The target is the ribonuclease P protein component from Microbacteriaceae.

Target sequence: MLAKANRLVRADDYRRLVRRGHRVATPHAVVYIAHSDDLRSPRFGFIVAKTVGIAADRNLVRRRLKALSFMAMSGVPAGTEIVIRALPGSAQAGWDILRSEIWDVLSGGVTRK

Starting antibody Fv, numbered sequentially along each chain: VH: QVQLVQSGAEVKKPGSSVKVSCKASGYTFTDYSMHWVRQAPGQGLEWIGYIHPDDGETEYNQKFKDKATITADESTNTAYMELSSLRSEDTAVYYCARLTKTGGYWGQGTLVTVSS VL: DIQMTQSPSTLSASVGDRVTITCSASSSVNLLHWYQQKPGKAPKLLIYTATNLASGVPARFSGSGSGTEFTLTISSLQPDDFATYYCHQLDETPFTFGQGTKVEVK

Here is the predicted structure of the unmutated complex.
């Protein structure tokens, strides 16, 4: 489970990441990444809008993205901030596809900064 | 440019509490954690803990977990540290510091003296 | 907790000497800073991330090492350099300091 300390919660942080973060698109998600000089652990935010599906679908996708973020956290440098926006189709894609897409982004894009 | 200005020296009796302030300027207060460090007379530096002002997240050195309470006020760009149940061993200079991967900016220090 | 051990605790030196201070970590660290502190003053950053000279710090200061062993070197000691020096790891909380090395006049 992704701890409170690893969560982006402020609307201003979400807006900043979406507006100014490094953007990487996959078939089922858009990932926004920013780096900072700060010493705090990586933080993750999630945008799962109604275009993803019904409430059950949105809750499923949100749980999966949180679990994937928790699993990937040890490979993400301190001071990194990440917002993951789910796209239409993400609820139907299945765990393995979503995992592959998110893991590829977090392994390649995040560590280069 | 980055500047941390601490409140003035305090003389306190055993059993009381003290709250030290640290006003930050020259950077975006909510972007960085604020740390507190203690130095007892003639002794080395000890890290107490930090707060991240954006959401109030704190972490403490276990040694100080029941002694220190760290808070921040975004509206005034000010971090605070409260020391409770003061004893003579708590006599020290207390620093606030903005510590980062590539930097360290320190306040001038606040002497807290605990004596009867 | 990562323990930081400095050596020596006290060092007597003359102006012009090459001064070497070491810092050992109980486990591997990446983020290590060196500070200078004079009596009554806040610590002053000299070196960040083991090897990088901080802004405004004279070039006679240098840092080296990685993993568990780190060194601060003053190539030719100046009168302004008599002070206490601390290493500080910022890899994991508690962010611990070395015990300090006092550099004093011989």
């Amino acid at each position: 489970m992704l701890a409170k300390a690893n969560r982006l919660v402020r609307a201003d942080d979400y807006r900043r990441l979406v507006r100014r973060g490094h953007r990487v698109a996959t078939p089922h998600a858009v990932v926004y990444i920013a780096h900072s000089d700060d010493l705090r652990s990586p933080r993750f935010g999630f945008i799962v809008a109604k275009t993803v599906g019904i409430a059950a679908d949105r809750n499923l996708v949100r749980r999966r993205l949180k679990a994937l973020s928790f699993m990937a956290m040890s490979g993400v440098p301190a001071g990194t901030e990440i917002v993951i926006r789910a796209l239409p189709g993400s609820a139907q894609a299945g765990w393995d596809i979503l995992r592959s897409e998110i893991w590829d982004v977090l392994s390649g894009g995040v560590t280069r900064k | 440019q980055v500047q941390l200005v601490q409140s003035g020296a305090e003389v306190k009796k055993p059993g009381s509490s003290v709250k030290v302030s640290c006003k930050a300027s020259g950077y975006t207060f909510t972007d960085y954690s604020m740390h507190w460090v203690r130095q007892a007379p003639g002794q080395g530096l000890e890290w107490i803990g930090y707060i991240h002002p954006d959401d109030g997240e704190t972490e403490y050195n276990q040694k100080f977990k029941d002694k220190a309470t760290i808070t921040a006020d975004e509206s005034t760009n000010t971090a605070y540290m409260e020391l409770s149940s003061l004893r003579s061993e708590d006599t020290a200079v207390y620093y606030c510091a903005r510590l980062t991967k590539t930097g360290g900016y320190w306040g001038q220090g606040t002497l807290v003296t605990v004596s009867s | 907790d990562i323990q930081m051990t400095q050596s020596p605790s006290t060092l007597s030196a003359s102006v012009g000497d090459r001064v070497t201070i070491t810092c050992s970590a109980s486990s591997s660290v990446n983020l290590l800073h060196w500070y200078q502190q004079k009596p009554g003053k806040a610590p002053k950053l000299l070196i960040y991330t083991a090897t990088n000279l901080a802004s405004g710090v004279p070039a006679r200061f240098s840092g080296s090492g990685s993993g568990t062993e780190f060194t601060l070197t003053i190539s030719s000691l100046q009168p302004d350099d008599f002070a206490t020096y601390y290493c500080h790891q910022l890899d994991e909380t508690p962010f611990t300091f070395g015990q300090g090395t006092k550099v004093e006049v011989k």

All structures and outcomes here come from computed predictions, not measurements.

## Design 1: heavy-chain D31N + K101L

Heavy-chain D31 only grazes target D38. K101 rests against target D37, shares a backbone hydrogen bond with it, and also bonds to the backbone of target A78.

When D31N + K101L is applied, binding is predicted to weaken. The model cannot place this variant reliably, and neither change can be blamed alone. The starting sequence stays the baseline, which only a better design replaces.

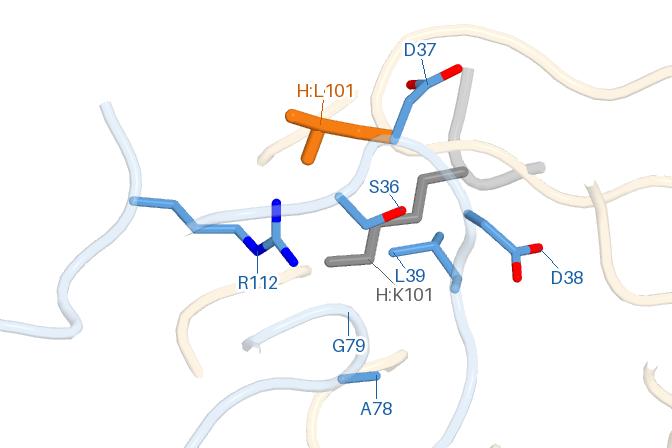
Heavy-chain K101L near target D37 and A78, with the old side chain gray, the new one orange and target residues blue. Only one of the repeated predictions is pictured each time, with dashes for its possible hydrogen bonds; the text counts only contacts that most of the models share.

## Design 2: heavy-chain D55N + T102Y

Heavy-chain D55 forms a salt bridge with target R40, while T102 sits against target D37, hydrogen-bonding through both backbone and side chain.

Judged against the baseline, this variant's predicted hold is looser. Its new contacts are uncertain, but the lost charge, the bulky tyrosine or both could be responsible.

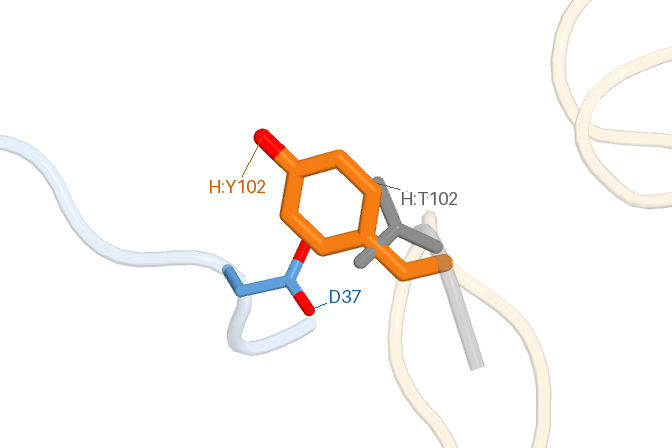
Heavy-chain T102Y beside target D37, overlaid on the baseline pose.

## Design 3: heavy-chain K101H

Histidine replaces the lysine that contacts target D37 and A78.

Of the two, the baseline and the K101H variant, the better predicted binder is the baseline. No dependable structure emerges. Histidine is shorter and mostly neutral, so it may lack the reach to A78 or the charge to complement the nearby aspartates.

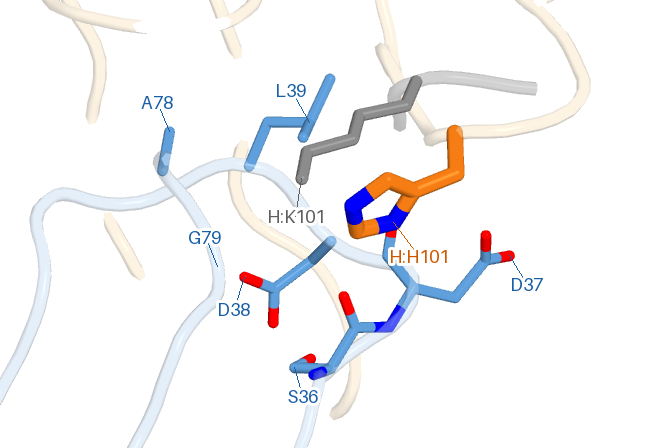
Heavy-chain K101H near target D37, D38 and A78.

## Design 4: heavy-chain S33R

Heavy-chain S33 hydrogen-bonds to target D38 through its backbone and its hydroxyl.

If S33R were made, predicted binding would probably be about the same, so serine stays. Arginine keeps the backbone bond and leans on target L39. That packing may offset the loss of the hydroxyl bond and of a salt bridge between heavy-chain E57 and target R40.

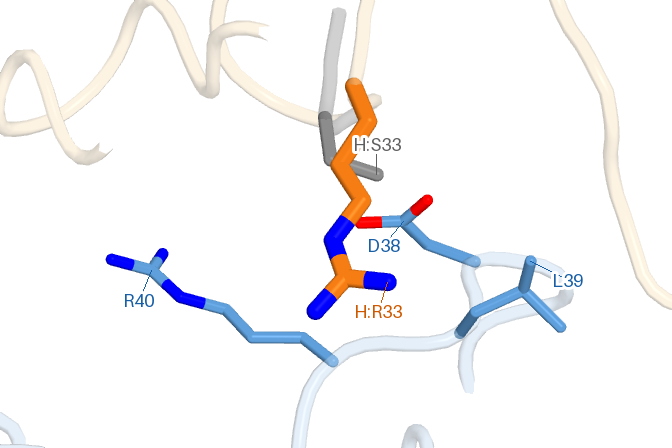
Heavy-chain S33R with target D38, L39 and R40.

## Design 5: heavy-chain E57Q + K101L

Heavy-chain E57 lies against target A5 and pairs with target R40. K101 contacts target D37 and A78.

The E57Q + K101L form is predicted to grip far less tightly. Its placement is unresolved. Both changes remove a charge near an oppositely charged partner, but their effects cannot be separated here.

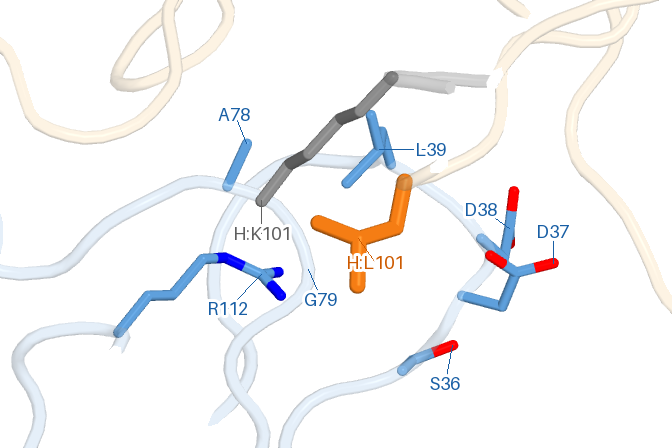
Heavy-chain K101L with target D37, A78 and R112.

## Design 6: heavy-chain L99Y

Tyrosine replaces a leucine that just brushes target L39.

With L99Y applied, modelled binding weakens sharply. There is no trustworthy structure to inspect, but the ring may not fit. A light contact need not mean spare room.

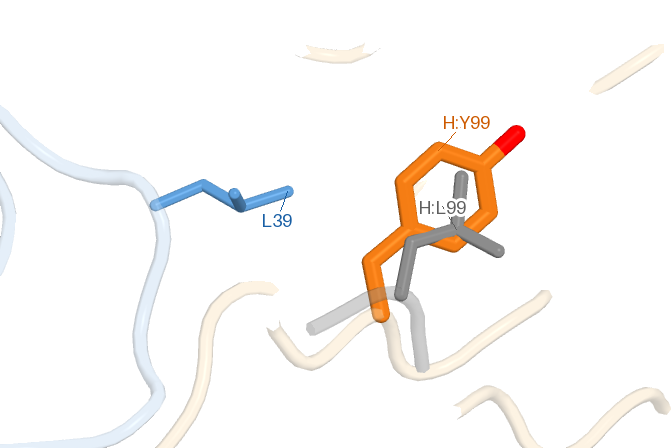
Heavy-chain L99Y beside target L39, overlaid on the baseline pose.

## Design 7: heavy-chain L99F + light-chain L31F

Both original leucines make glancing contact with target L39.

Against the baseline, this variant's computed hold is much looser. Its contacts cannot be assigned. Crowding would explain why both aromatics at heavy-chain position 99 fare badly, though the light-chain change may contribute.

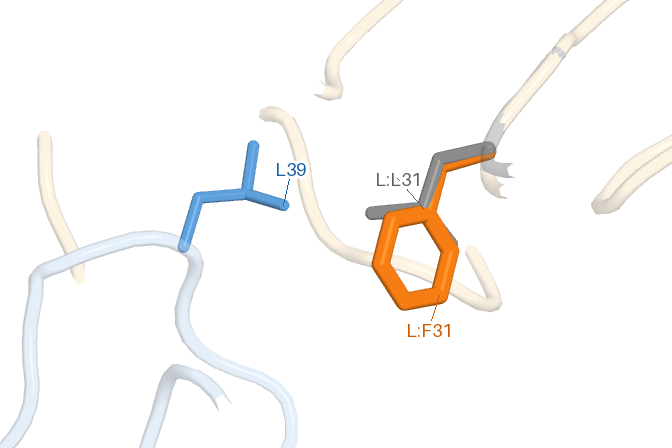
Light-chain L31F beside target L39, overlaid on the baseline pose.

## Design 8: heavy-chain Y32H

Heavy-chain Y32 only skims target D37 and D38.

Between the baseline and Y32H, neither is the clearly better predicted binder, so tyrosine stays. Histidine still grazes D38, while heavy-chain H52 loses its hydrogen bond to that target residue. That bond appears dispensable.

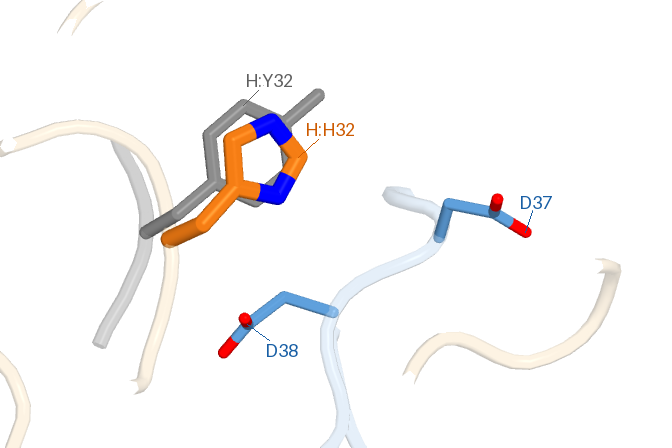
Heavy-chain Y32H with target D37 and D38.

## Design 9: heavy-chain H52E + K101L

Heavy-chain H52 hydrogen-bonds to target D38 and R40 and rests against the arginine. K101 engages target D37 and A78.

If both changes were made, binding would be expected to suffer badly. The model settles on no reliable arrangement. Glutamate might be repelled by target D38, compounding any cost of losing the lysine.

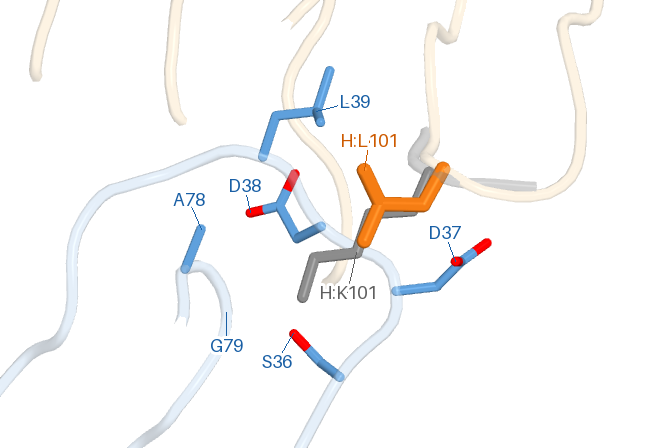
Heavy-chain K101L near target D37 and A78, overlaid on the baseline pose.

## Design 10: heavy-chain D54N

Heavy-chain D54 forms a salt bridge with target R40 but also sits near the like charge of target D13.

The D54N form is predicted to grip about as tightly, and is not kept. Asparagine only brushes target R10 and R40. Removing an attraction and a repulsion together may roughly cancel out.

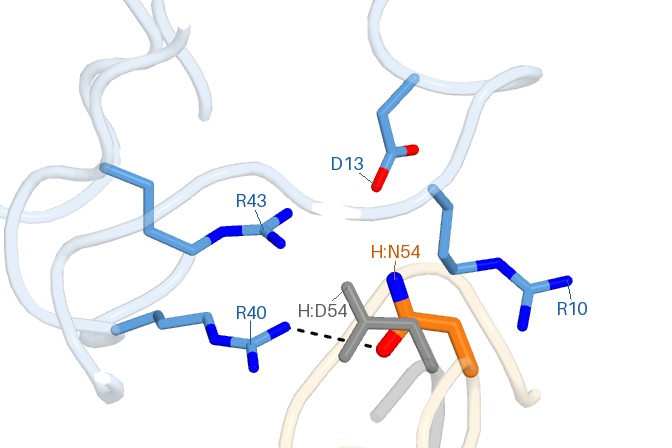
Heavy-chain D54N among target R10, D13 and R40.

## Design 11: heavy-chain H35I

Heavy-chain H35 makes marginal contact with target L39.

When H35I is applied, binding is expected to weaken. The slight original contact does not explain this, and the variant's structure is uncertain. Branched isoleucine may fit poorly in a space shaped around a flat, polar ring.

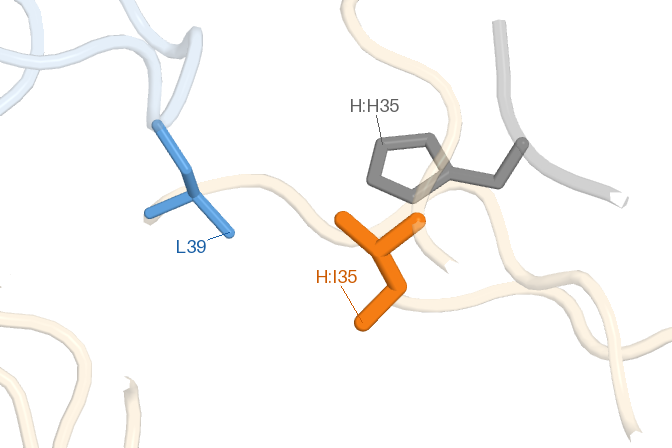
Heavy-chain H35I beside target L39.

## Design 12: heavy-chain K101Y

Tyrosine replaces the lysine beside target D37 and A78.

Compared with the baseline, the K101Y variant's predicted hold is looser. Its contacts remain unclear. Histidine and tyrosine each lose alone, and leucine loses in every pairing, suggesting that this position favors lysine's charge or flexible reach.

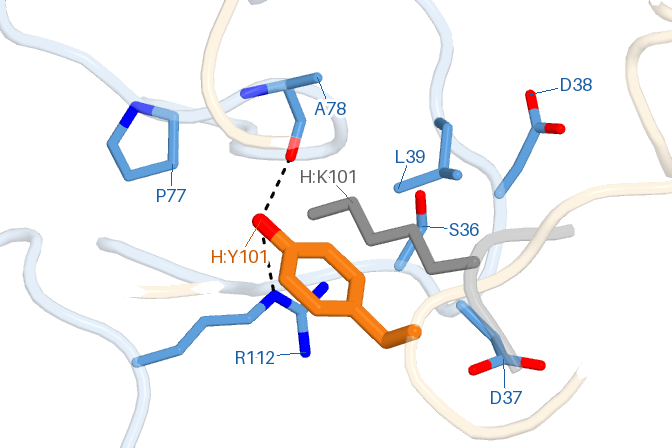
Heavy-chain K101Y near target D37, P77 and A78.

## Design 13: heavy-chain T100P

Heavy-chain T100 nestles against target D37 and hydrogen-bonds to it.

Of the baseline and T100P, the baseline is by far the better predicted binder. The variant yields no convincing complex. Proline removes the hydroxyl and restricts the backbone, which could distort the loop holding D37.

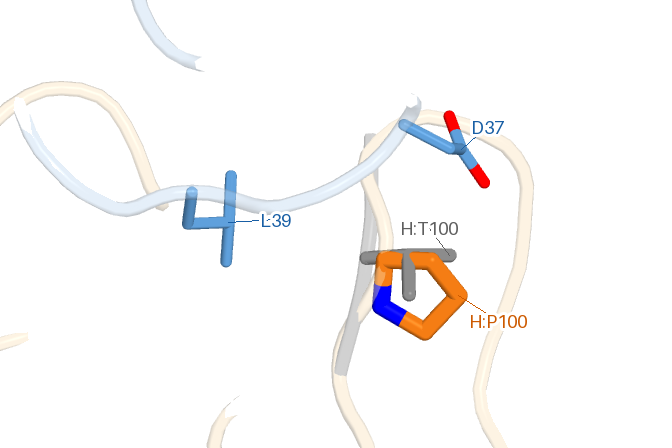
Heavy-chain T100P near target D37 and L39, overlaid on the baseline pose.

## Design 14: heavy-chain D31R + T102A

Heavy-chain D31 scarcely reaches target D38, whereas T102 holds target D37 through packing and hydrogen bonds.

If D31R + T102A were made, predicted binding would probably be little affected, so neither is kept. Arginine forms a salt bridge with target E81 and lies against target R16 despite their like charges. Alanine only grazes target D37, and heavy-chain H52 and T100 lose hydrogen bonds to target D38 and D37, respectively. Gains and losses plausibly balance.

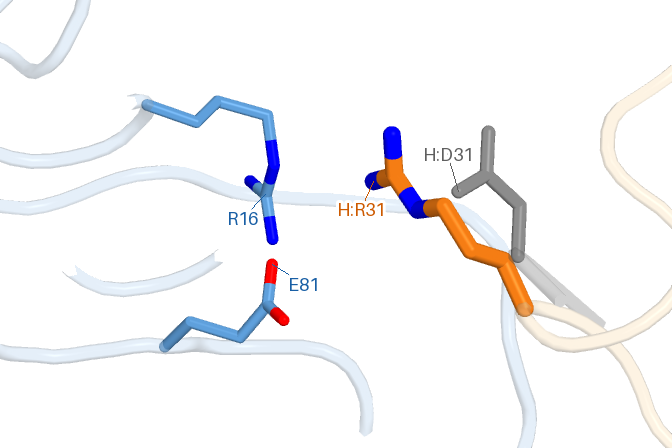
Heavy-chain D31R with target R16 and E81.

## Design 15: light-chain E92S + T93L

Neither light-chain E92 nor T93 touches the target consistently.

The E92S + T93L form is predicted to grip more tightly, and becomes the baseline. Serine makes no lasting contact, but leucine settles against target S41, which also gains a hydrogen bond from heavy-chain Y50. Heavy-chain K101 loses its bond to target A78, and T102 its packing against target D37. The gains around S41 may outweigh these losses, though neither change is tested alone.

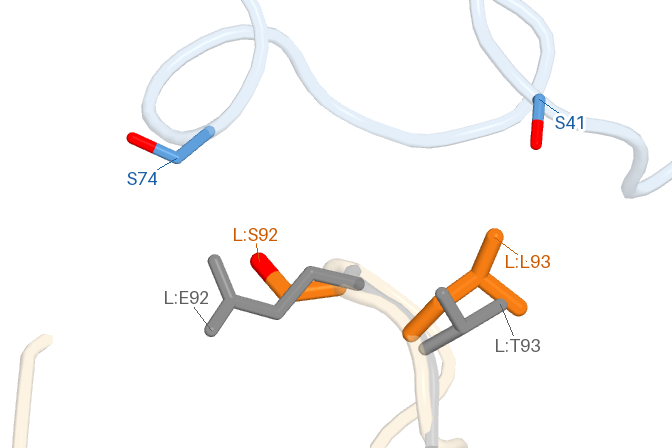
Light-chain E92S + T93L near target S41 and S74, with the old binder overlaid on the new pose.

## Design 16: heavy-chain E57T

In the new baseline, heavy-chain E57 rests against target A5, without its earlier salt bridge.

When E57T is applied, predicted binding strengthens greatly, and the change joins the baseline. Threonine contacts both target K4 and A5 and hydrogen-bonds to target R40. A compact side chain offering a methyl and a hydroxyl seems to suit this spot better than a long, charged one.

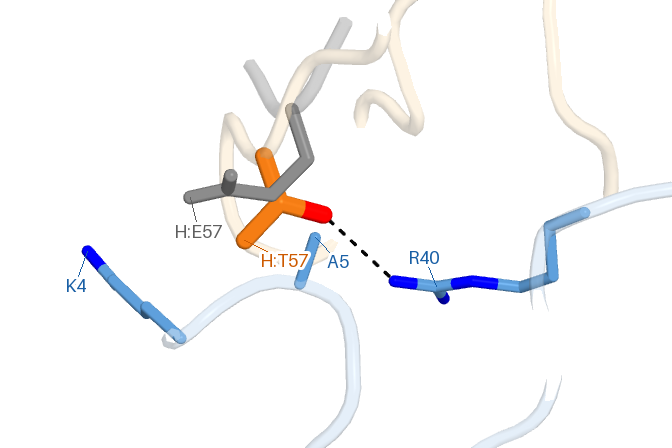
Heavy-chain E57T with target K4, A5 and R40.

## Design 17: heavy-chain D54G + light-chain D91T

Heavy-chain D54 now forms a salt bridge with target R10. Light-chain D91 forms another with target R112 and shares a backbone hydrogen bond with target A78.

Judged against the baseline, this variant's modelled hold is firmer, and both changes carry forward. Glycine bonds to R10 through its backbone, while threonine keeps the A78 bond and meets target P77. Light-chain N30 also reaches P77, and heavy-chain L99 gains a backbone bond with target L39.

Both salt bridges disappear, as do hydrogen bonds from heavy-chain H52 to target D38 and from heavy-chain K101 to the backbone of target S36. The smaller or neutral residues may together permit a closer fit that repays those losses.

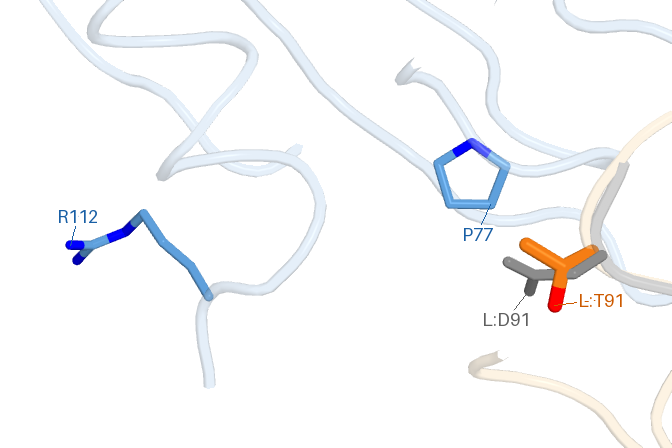
Light-chain D91T with target P77 and R112.

## Design 18: heavy-chain T57D + light-chain S92G

Heavy-chain T57 contacts target K4 and A5 and hydrogen-bonds to target R40. Light-chain S92 just skims target S74.

Of the two, the baseline and this variant, the better predicted binder is the baseline. Aspartate keeps the A5 contact and forms a salt bridge with R40 but loses K4, while glycine makes no stable contact. Heavy-chain S33 and L99 lose their hydrogen bonds to the backbone of target L39. Either change could have disturbed the fit, and the salt bridge apparently does not compensate.

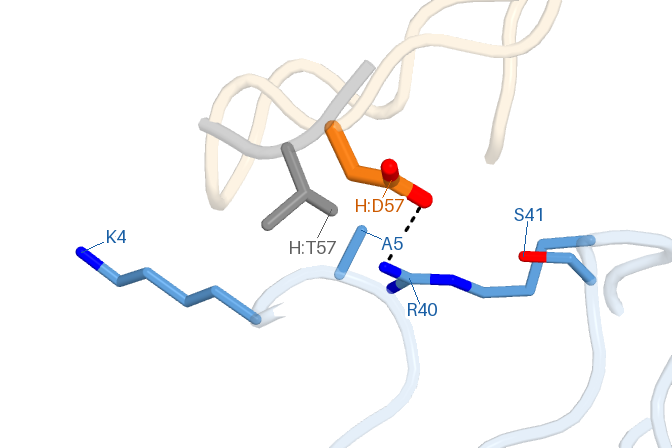
Heavy-chain T57D with target K4, A5, R40 and S41.

## What the predictions favor

The best design combines heavy-chain D54G + E57T with light-chain D91T + E92S + T93L. It is predicted to bind far better than the start, with a confidently modelled interface.

Final sequence: VH: QVQLVQSGAEVKKPGSSVKVSCKASGYTFTDYSMHWVRQAPGQGLEWIGYIHPGDGTTEYNQKFKDKATITADESTNTAYMELSSLRSEDTAVYYCARLTKTGGYWGQGTLVTVSS VL: DIQMTQSPSTLSASVGDRVTITCSASSSVNLLHWYQQKPGKAPKLLIYTATNLASGVPARFSGSGSGTEFTLTISSLQPDDFATYYCHQLTSLPFTFGQGTKVEVK

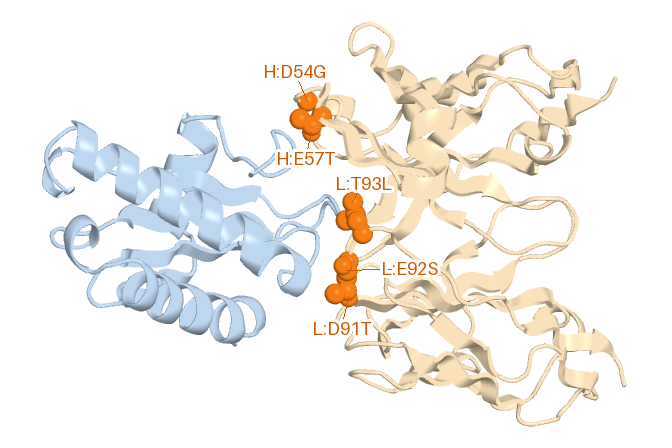
The final complex, with the target pale blue, the binder pale orange and changed side chains as orange spheres.

The modelled interface centers on the target loop from D37 to S41. Its aspartates favor hydrogen-bonding partners: heavy-chain T100, K101 and T102 around D37, and heavy-chain S33 at D38. Target L39 takes hydrophobic contacts from light-chain L31, L90 and F95, while heavy-chain S33, H35 and L99 bond to its backbone. Target R40 is held by aromatic and polar side chains, heavy-chain Y50, H52 and T57, plus the charge of D55.

Around that core, the predictions favor close packing by neutral residues. Threonine at heavy-chain 57 is the clearest case. Light-chain L93 against target S41 and light-chain T91 against target P77 fit the pattern, though each arrives with a second change.

The predictions argue against aromatics at heavy-chain 99, proline at 100, isoleucine at 35 and replacing heavy-chain K101. They also caution against pursuing a salt bridge at the expense of packing and backbone hydrogen bonds.